# Fitting a minibinder to ribosomal protein L7ae

A valine set between a lysine and a proline marks this site on the 50S ribosomal protein L7ae from the Patescibacteria group. It belongs to a loop that lay against the first helix of a 69-residue minibinder. Nothing was tested at the bench, so all structures and binding outcomes here are computed predictions.

Target sequence: MGGAKSKMASIYETIEKARKSGKIEKGINEVTKAIERGTAKLVVYAKDTSPPEIIQHIPILCKEKKIQCEEADSKEKLGIAAGIKVPCSSIVVIEVGEAKISETKKTE

Starting binder: NYFDKLSDEDLAYAAEERLYEYLYSPNASKEKGEEIINEIVSQFKKRGMFEEVDKAYSLFYRLLRIRGL

Predicted structure:
Amino acid sequence: MGGAKSKMASIYETIEKARKSGKIEKGINEVTKAIERGTAKLVVYAKDTSPPEIIQHIPILCKEKKIQCEEADSKEKLGIAAGIKVPCSSIVVIEVGEAKISETKKTE
Amino acid sequence: NYFDKLSDEDLAYAAEERLYEYLYSPNASKEKGEEIINEIVSQFKKRGMFEEVDKAYSLFYRLLRIRGL
């Protein structure tokens, strides 16, 4: 079973820290642009996005661009972490600030 | 109304999500899509968010093209 703490909790905490001390962008359109432009430091998409076709390109593009990509379990929680009161299918960290994206809970 | 209760910022994000959700659905139609974009644009205009109107139309037609509608 992987690491010492929940991957979901670590992902949402990382996003919130990046939002408060760094810079994030929100929404599928802005996330896709950031991946293509090479400004993305971390991309997170919500597994419960329906239909899944709207986010299925995200992990593919991140793999091609060698950008760290993580899956969250709830678009509602992702929205809260992103600082909005509506569900959010994806976010991108542009500036990490005090967030620690390379050390948080990668599993082999 | 769900949209009526949202802040301007939240409305912009909710509108984008709504367009993606609908236009990627297996039963999407241009006609229903047009009803959805008209509602979204009406909400933006009511609040004076005219840049968001342009962005919404641009996204809508791009998604129609991608989905072959």

That valine, the target's Val86, met the binder's Leu6 and Ala14. Along the binder's first helix, Glu9 formed a salt bridge with target Lys26, Asp10 hydrogen-bonded to the Lys85 backbone, and Tyr13 rested against Lys26 and Ile84. Glu16 bonded to the target's Asn29 backbone, Glu17 to Ser89, and Glu21 paired with Lys75. Binder Tyr20 and Tyr24 covered a largely nonpolar patch around target Ile54, while Arg62 reached from the third helix to Asn29.

Every swap below was in the binder. Each variant was built on, and compared with, the best design up to that point, called the baseline.

## 1. D10S

D10S was predicted to bind far worse. Asp10 had lain against the target's Lys85 and hydrogen-bonded to its backbone, and with serine the binder could not be placed reliably. Serine is shorter and uncharged, so this design may have depended on the carboxylate's reach or its attraction to a lysine-rich surface.

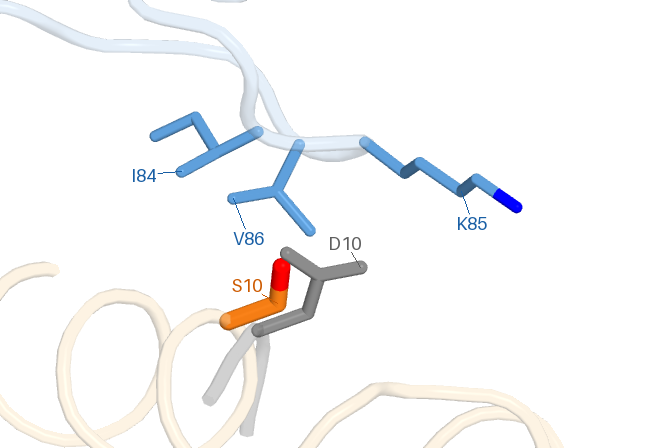
D10S beside target Ile84, Lys85 and Val86, with the old side chain in gray, the new one in orange and the target's residues in blue. Only one of the repeated predictions is pictured each time, with dashes for its possible hydrogen bonds; the text follows the consensus of the predictions, so the two can differ.

## 2. S7E + Y20Q + K45R

S7E + Y20Q + K45R ranked worse, and its position on the target was uncertain. Ser7, in the loop before the first helix, and Lys45, in the second helix, had made no consistent contact. Tyr20 had covered the target's Ile28 and Ile54, which a polar glutamine would probably do less well, though the combination could not single out a cause.

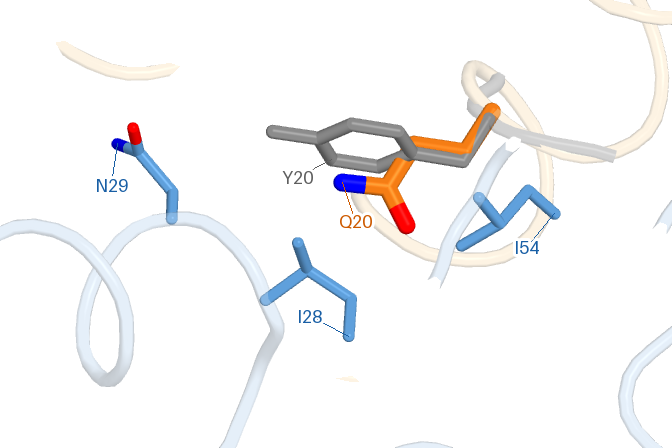
Y20Q with target Ile28, Asn29 and Ile54.

## 3. K45R

K45R alone was also expected to hurt. The swap preserved the charge at a position away from the interface, yet no dependable complex emerged. The contacts did not explain this, and it meant that the previous loss could not simply be blamed on Y20Q.

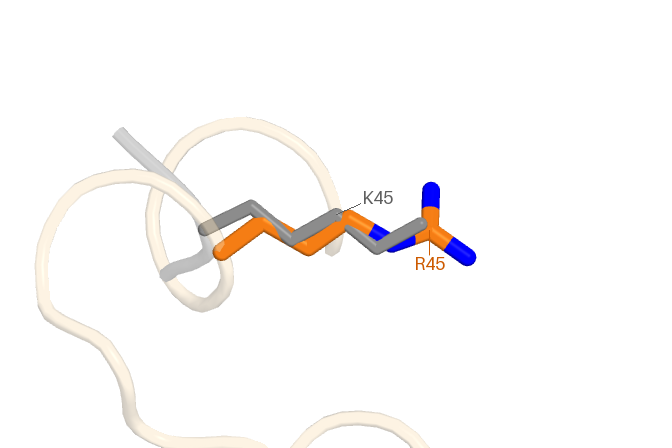
K45R, with no target residue near enough to be drawn.

## 4. E16L

E16L was a predicted loss. Glu16 had hydrogen-bonded to the backbone of target Asn29, near the start of a helix, where free amide groups welcome an oxygen acceptor. Leucine has none to offer, which may be why the binding mode became uncertain.

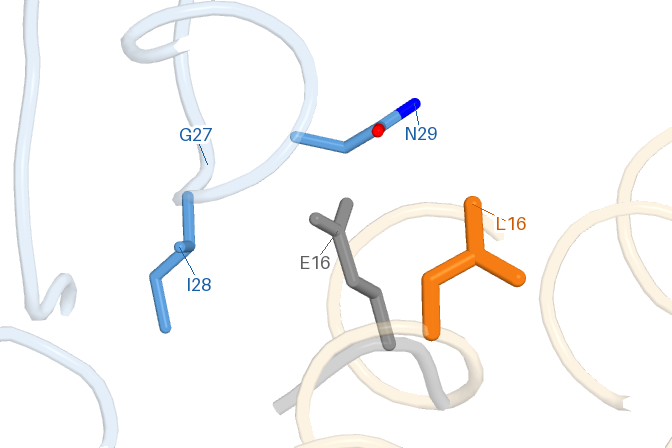
E16L next to target Gly27, Ile28 and Asn29.

## 5. D10K

D10K ranked far worse, with no well-defined placement. Lysine could not accept the hydrogen bond that Asp10 had made with the target's Lys85 backbone, and it probably brought like charges together as well. The starting design remained the baseline.

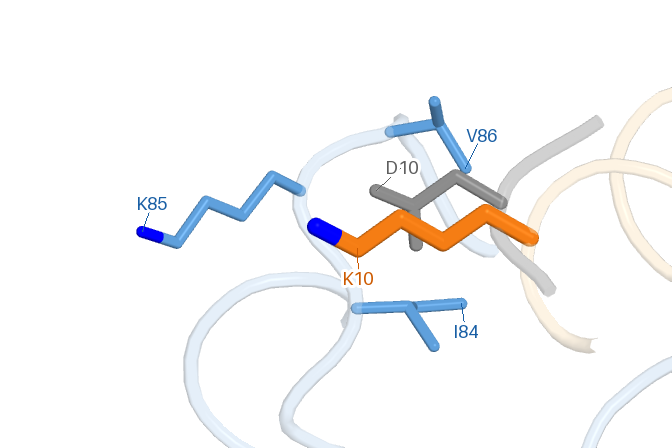
D10K facing target Ile84, Lys85 and Val86.

## 6. D10S + Y13V + F50D

D10S + Y13V + F50D was predicted to bind better and became the baseline. Ser10 kept the hydrogen bond to the target's Lys85 backbone and leaned on Val86 instead of Lys85. Where Tyr13 had touched Lys26 and Ile84, Val13 nestled among Ile84, Val86 and Cys88, a nonpolar group well suited to a small branched side chain. Position 50, in the third helix, stayed clear of the target before and after.

The binder's Glu9 also gained packing against target Lys26 and Ile84, and Glu16 against Gly27, as though the helix had settled closer. The serine that had been costly alone was acceptable in this company, although this variant could not apportion the credit.

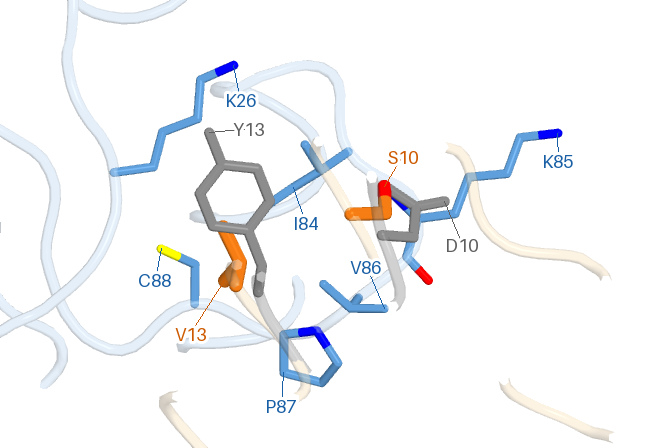
Y13V and D10S against target Lys26 and the loop from Ile84 to Cys88.

## 7. V13Y

V13Y, which restored the original tyrosine, ranked far worse. Valine's fit against target Ile84, Val86 and Cys88 gave way to an unresolved complex. This isolated Val13 as essential to the preceding gain, without showing whether Ser10 or Asp50 added anything. Tyrosine had been accommodated alongside Asp10 at the start, so its bulk may have needed an arrangement that Ser10 could not support.

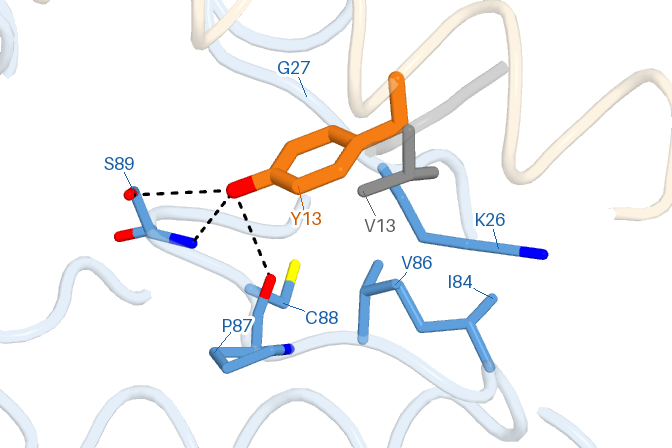
V13Y among target Lys26, Gly27, Ile84 and Val86 through Ser89.

## 8. Y24W

Y24W was predicted to be harmful. Tryptophan touched the same target residues as tyrosine, Pro51, Glu53 and Ile54, so the larger ring found no new partner. Elsewhere, binder Glu17 lost its packing against Ser89, while Glu16 no longer sat close to the like-charged Glu30. The helix may have shifted a little, but these mixed changes gave no clear explanation.

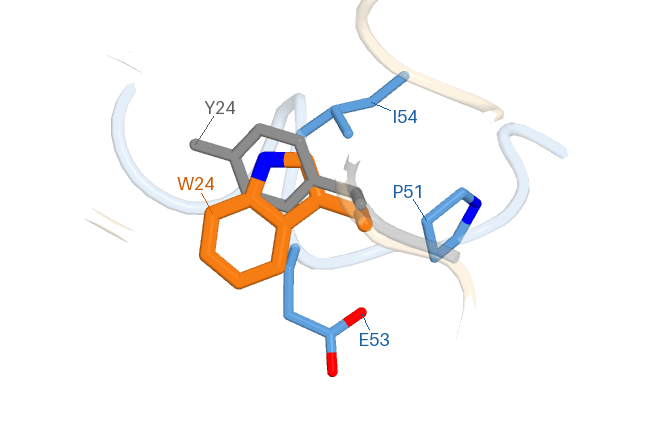
Y24W over target Pro51, Glu53 and Ile54.

## 9. E9Q + E16L + E17L

E9Q + E16L + E17L was a large predicted loss and left the docking in doubt. In the baseline, Glu9 paired with target Lys26, Glu16 bonded to the backbone of Ile28 and Asn29, and Glu17 both paired with Lys75 and hydrogen-bonded to Ser89. Removing all these carboxylates probably stripped away much of the helix's polar anchoring, though their separate shares were unknown.

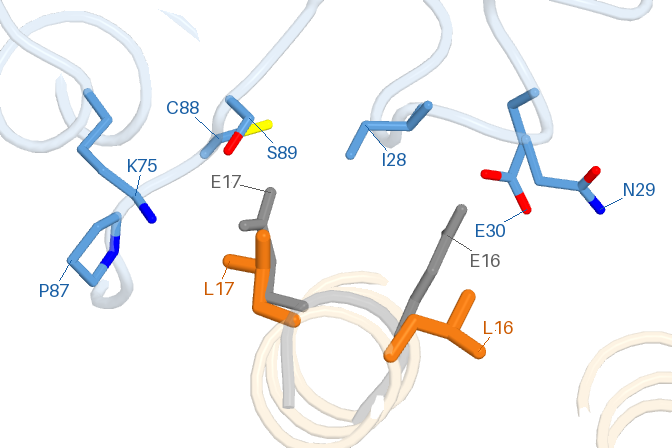
E17L and E16L, laid onto the earlier design's pose, near target Ile28 to Glu30, Lys75 and Pro87 to Ser89.

## 10. V13I + E17R + E21N

V13I + E17R + E21N was predicted to bind far worse, and no convincing complex formed. Isoleucine added bulk where Val13 met target Ile84, Val86 and Cys88. Arginine replaced Glu17's salt bridge to Lys75 with a like charge, while Glu21 had only grazed Ser50, Pro51 and Ile54 in this baseline. The charge reversal was the likeliest cause, but it was not isolated.

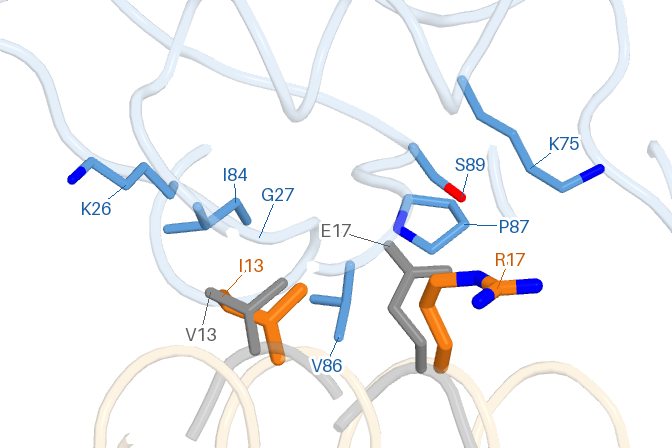
V13I and E17R with target residues including Lys75, Ile84, Val86 and Ser89.

## 11. V13R

V13R ranked far worse, and the binder lost its defined position. A long, charged side chain was presumably a poor match for the nonpolar surface of target Ile84, Val86 and Cys88 that valine had occupied, especially with Lys26 nearby.

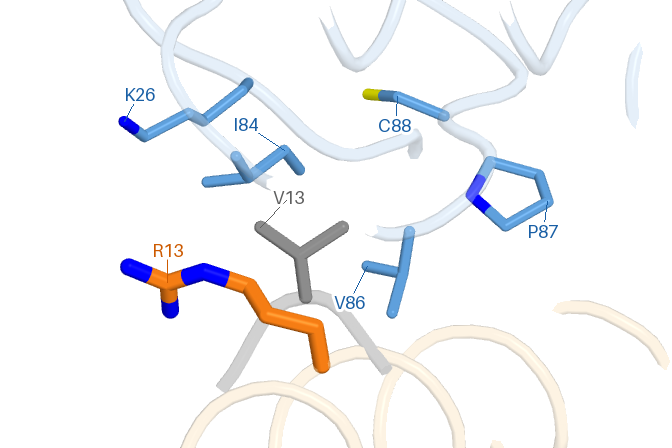
V13R near target Lys26, Ile84, Val86, Pro87 and Cys88.

## 12. E17K

E17K was expected to hurt badly. Glu17 had joined two parts of the target, pairing with Lys75 and bonding to both the backbone and side chain of Ser89. Lysine would probably repel the first and could accept no hydrogen bond from the second, and the placement became unreliable. With the leucine and arginine combinations, this pointed to a need for an acid here.

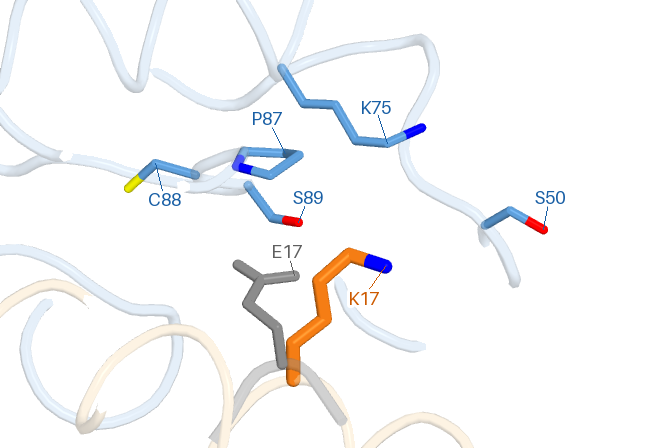
E17K beside target Ser50, Lys75 and Pro87 to Ser89.

## 13. E16D

E16D brought a predicted gain and was carried forward. Aspartate kept the hydrogen bonds to the target's Ile28 and Asn29 backbone and lay against Gly27 and Ile28, but no longer approached Glu30 as glutamate had. The shorter acid apparently preserved the bonding that leucine could not provide while easing a repulsion.

The neighbors adjusted too. Binder Val13 gained contact with target Lys26, and Tyr20 and Leu59 with Asn29, while Ala14 parted from Val86 and Tyr24 from Pro51.

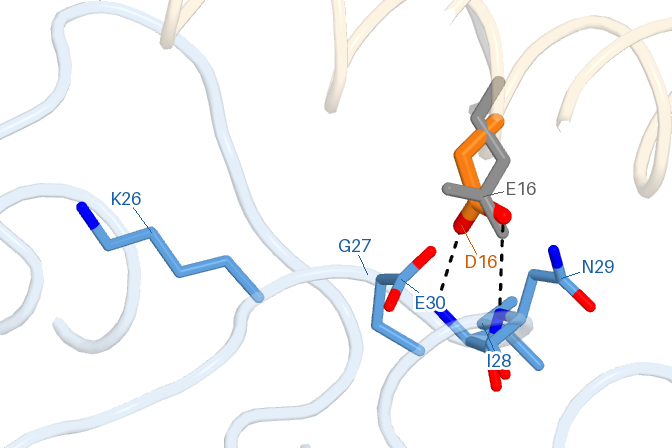
E16D along target Lys26 to Glu30.

## 14. L59S

L59S was predicted to bind far worse. Leu59, in the third helix, had rested against the target's Asn29, which serine only just reached. The penalty was large for so modest a contact, so the leucine may also have helped brace the binder's helices.

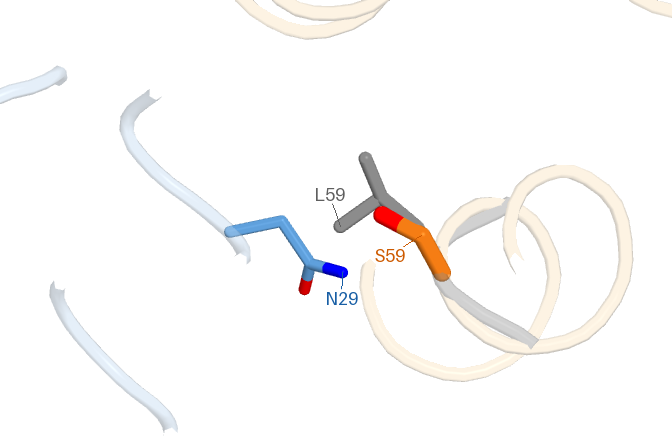
L59S opposite target Asn29.

## 15. S10W

S10W ranked far worse and gave no trustworthy binding mode. Ser10 had tucked against the target's Val86 while hydrogen-bonding to the Lys85 backbone. An indole would probably both forfeit that bond and crowd the loop.

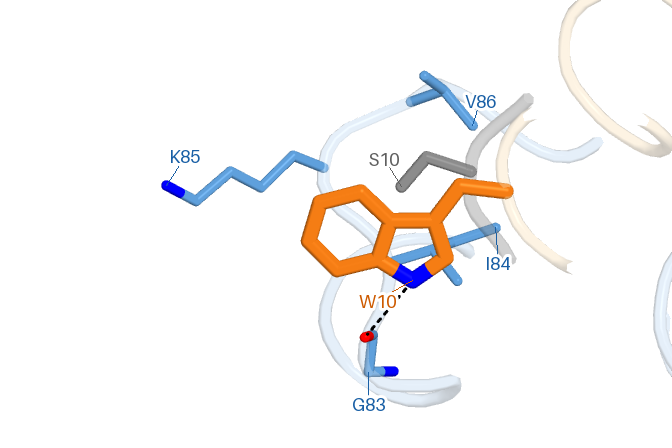
S10W against target Gly83, Ile84, Lys85 and Val86.

## 16. S7E

S7E was predicted to be helpful and became the new baseline. Ser7 had made no lasting contact, whereas glutamate reached from the binder's loop to lie along target Lys85. Opposite charges may have contributed, although no salt bridge was seen. The same swap had been part of a losing combination in variant 2, with different companions and an earlier baseline.

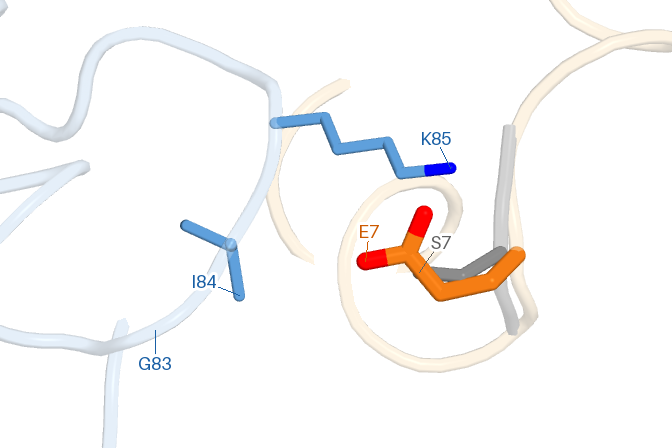
S7E next to target Gly83, Ile84 and Lys85.

## 17. L6M + E9Q + E21D

L6M + E9Q + E21D was a large predicted loss, with the complex poorly determined. Leu6 had touched the target's Val86, Glu9 had paired with Lys26, and Glu21 in this baseline paired with Lys75. Each swap looked conservative, but methionine changed the shape, glutamine removed a charge and aspartate shortened the reach. Any or all could have been responsible.

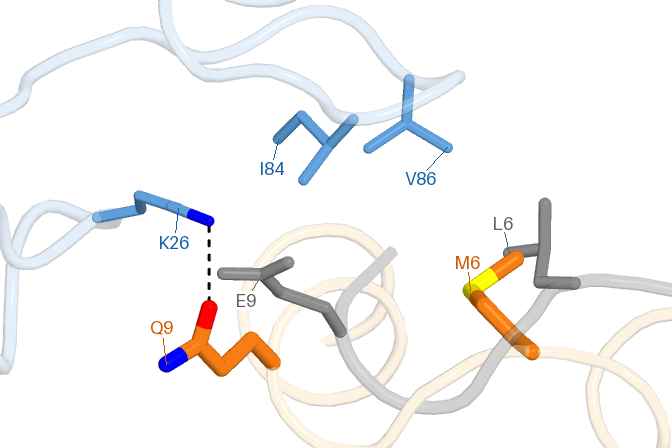
E9Q and L6M with target Lys26, Ile84 and Val86.

## 18. S10Y + V13Y + Y24I

S10Y + V13Y + Y24I ranked far worse and could not be docked with any certainty. Large rings replaced the small residues fitted against the target's Val86 loop, and isoleucine replaced the ring that had covered Glu53 and Ile54. Crowding at the loop seemed plausible, since V13Y alone had already been a large predicted loss.

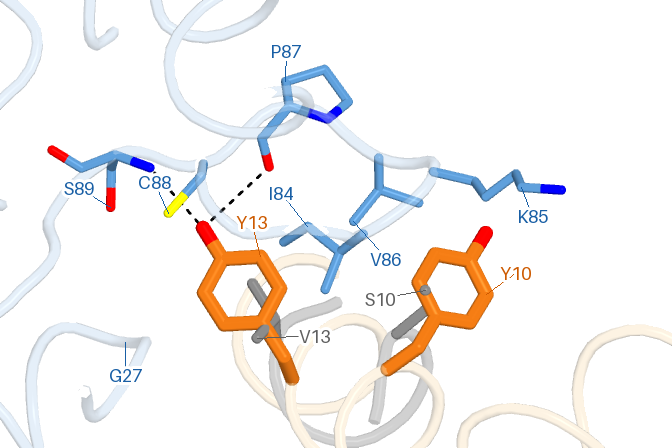
V13Y and S10Y beside target Gly27 and the loop from Ile84 to Ser89.

## The final design and the target's preferences

The best design was variant 16, carrying S7E + D10S + Y13V + E16D + F50D. It ranked far better than the start, and its interface was predicted with confidence.

Final binder: NYFDKLEDESLAVAADERLYEYLYSPNASKEKGEEIINEIVSQFKKRGMDEEVDKAYSLFYRLLRIRGL

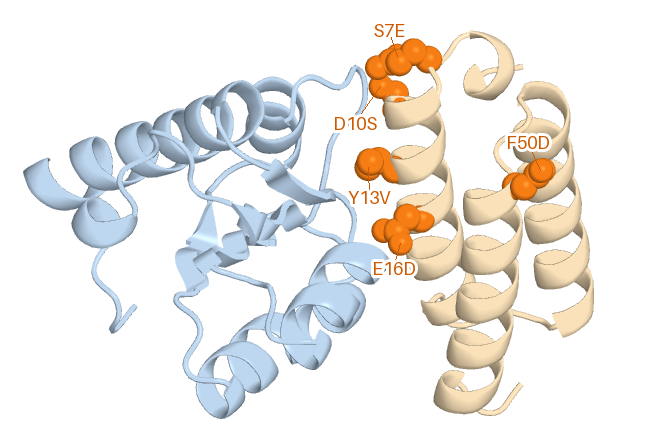
The whole final complex, with the target in pale blue, the binder in pale orange and the side chains that differ from the start as orange spheres.

The predictions favored a helix with small side chains facing the target's Val86 loop. Valine at binder position 13 suited Ile84, Val86 and Cys88, while serine at position 10 bonded to the Lys85 backbone, though it was tolerated only in designs that also had Val13.

Around that center, the models favored acids. Aspartate at 16 engaged the Ile28 and Asn29 backbone while avoiding Glu30, glutamate at 17 served Lys75 and Ser89, and glutamate at 7 lay along Lys85. Binder Glu9 and Glu21 paired with Lys26 and Lys75, but were changed only in combinations, so their importance was less certain.

The rest of the modelled interface rested on binder Tyr20 and Tyr24 over target Ile54, Leu6 against Val86 and Leu59 against Asn29. Binder Lys55 and Arg62 paired with target Glu30 and Glu36, with Lys55 also near the like-charged Lys33, but neither was varied.

The predictions argued against positive charge at binder positions 10, 13 or 17, large rings at 10 or 13 once the serine and valine were in place, leucine at 16, tryptophan at 24 and serine at 59. Above all, they favored compact residues against the loop, flanked by carboxylates of the appropriate length.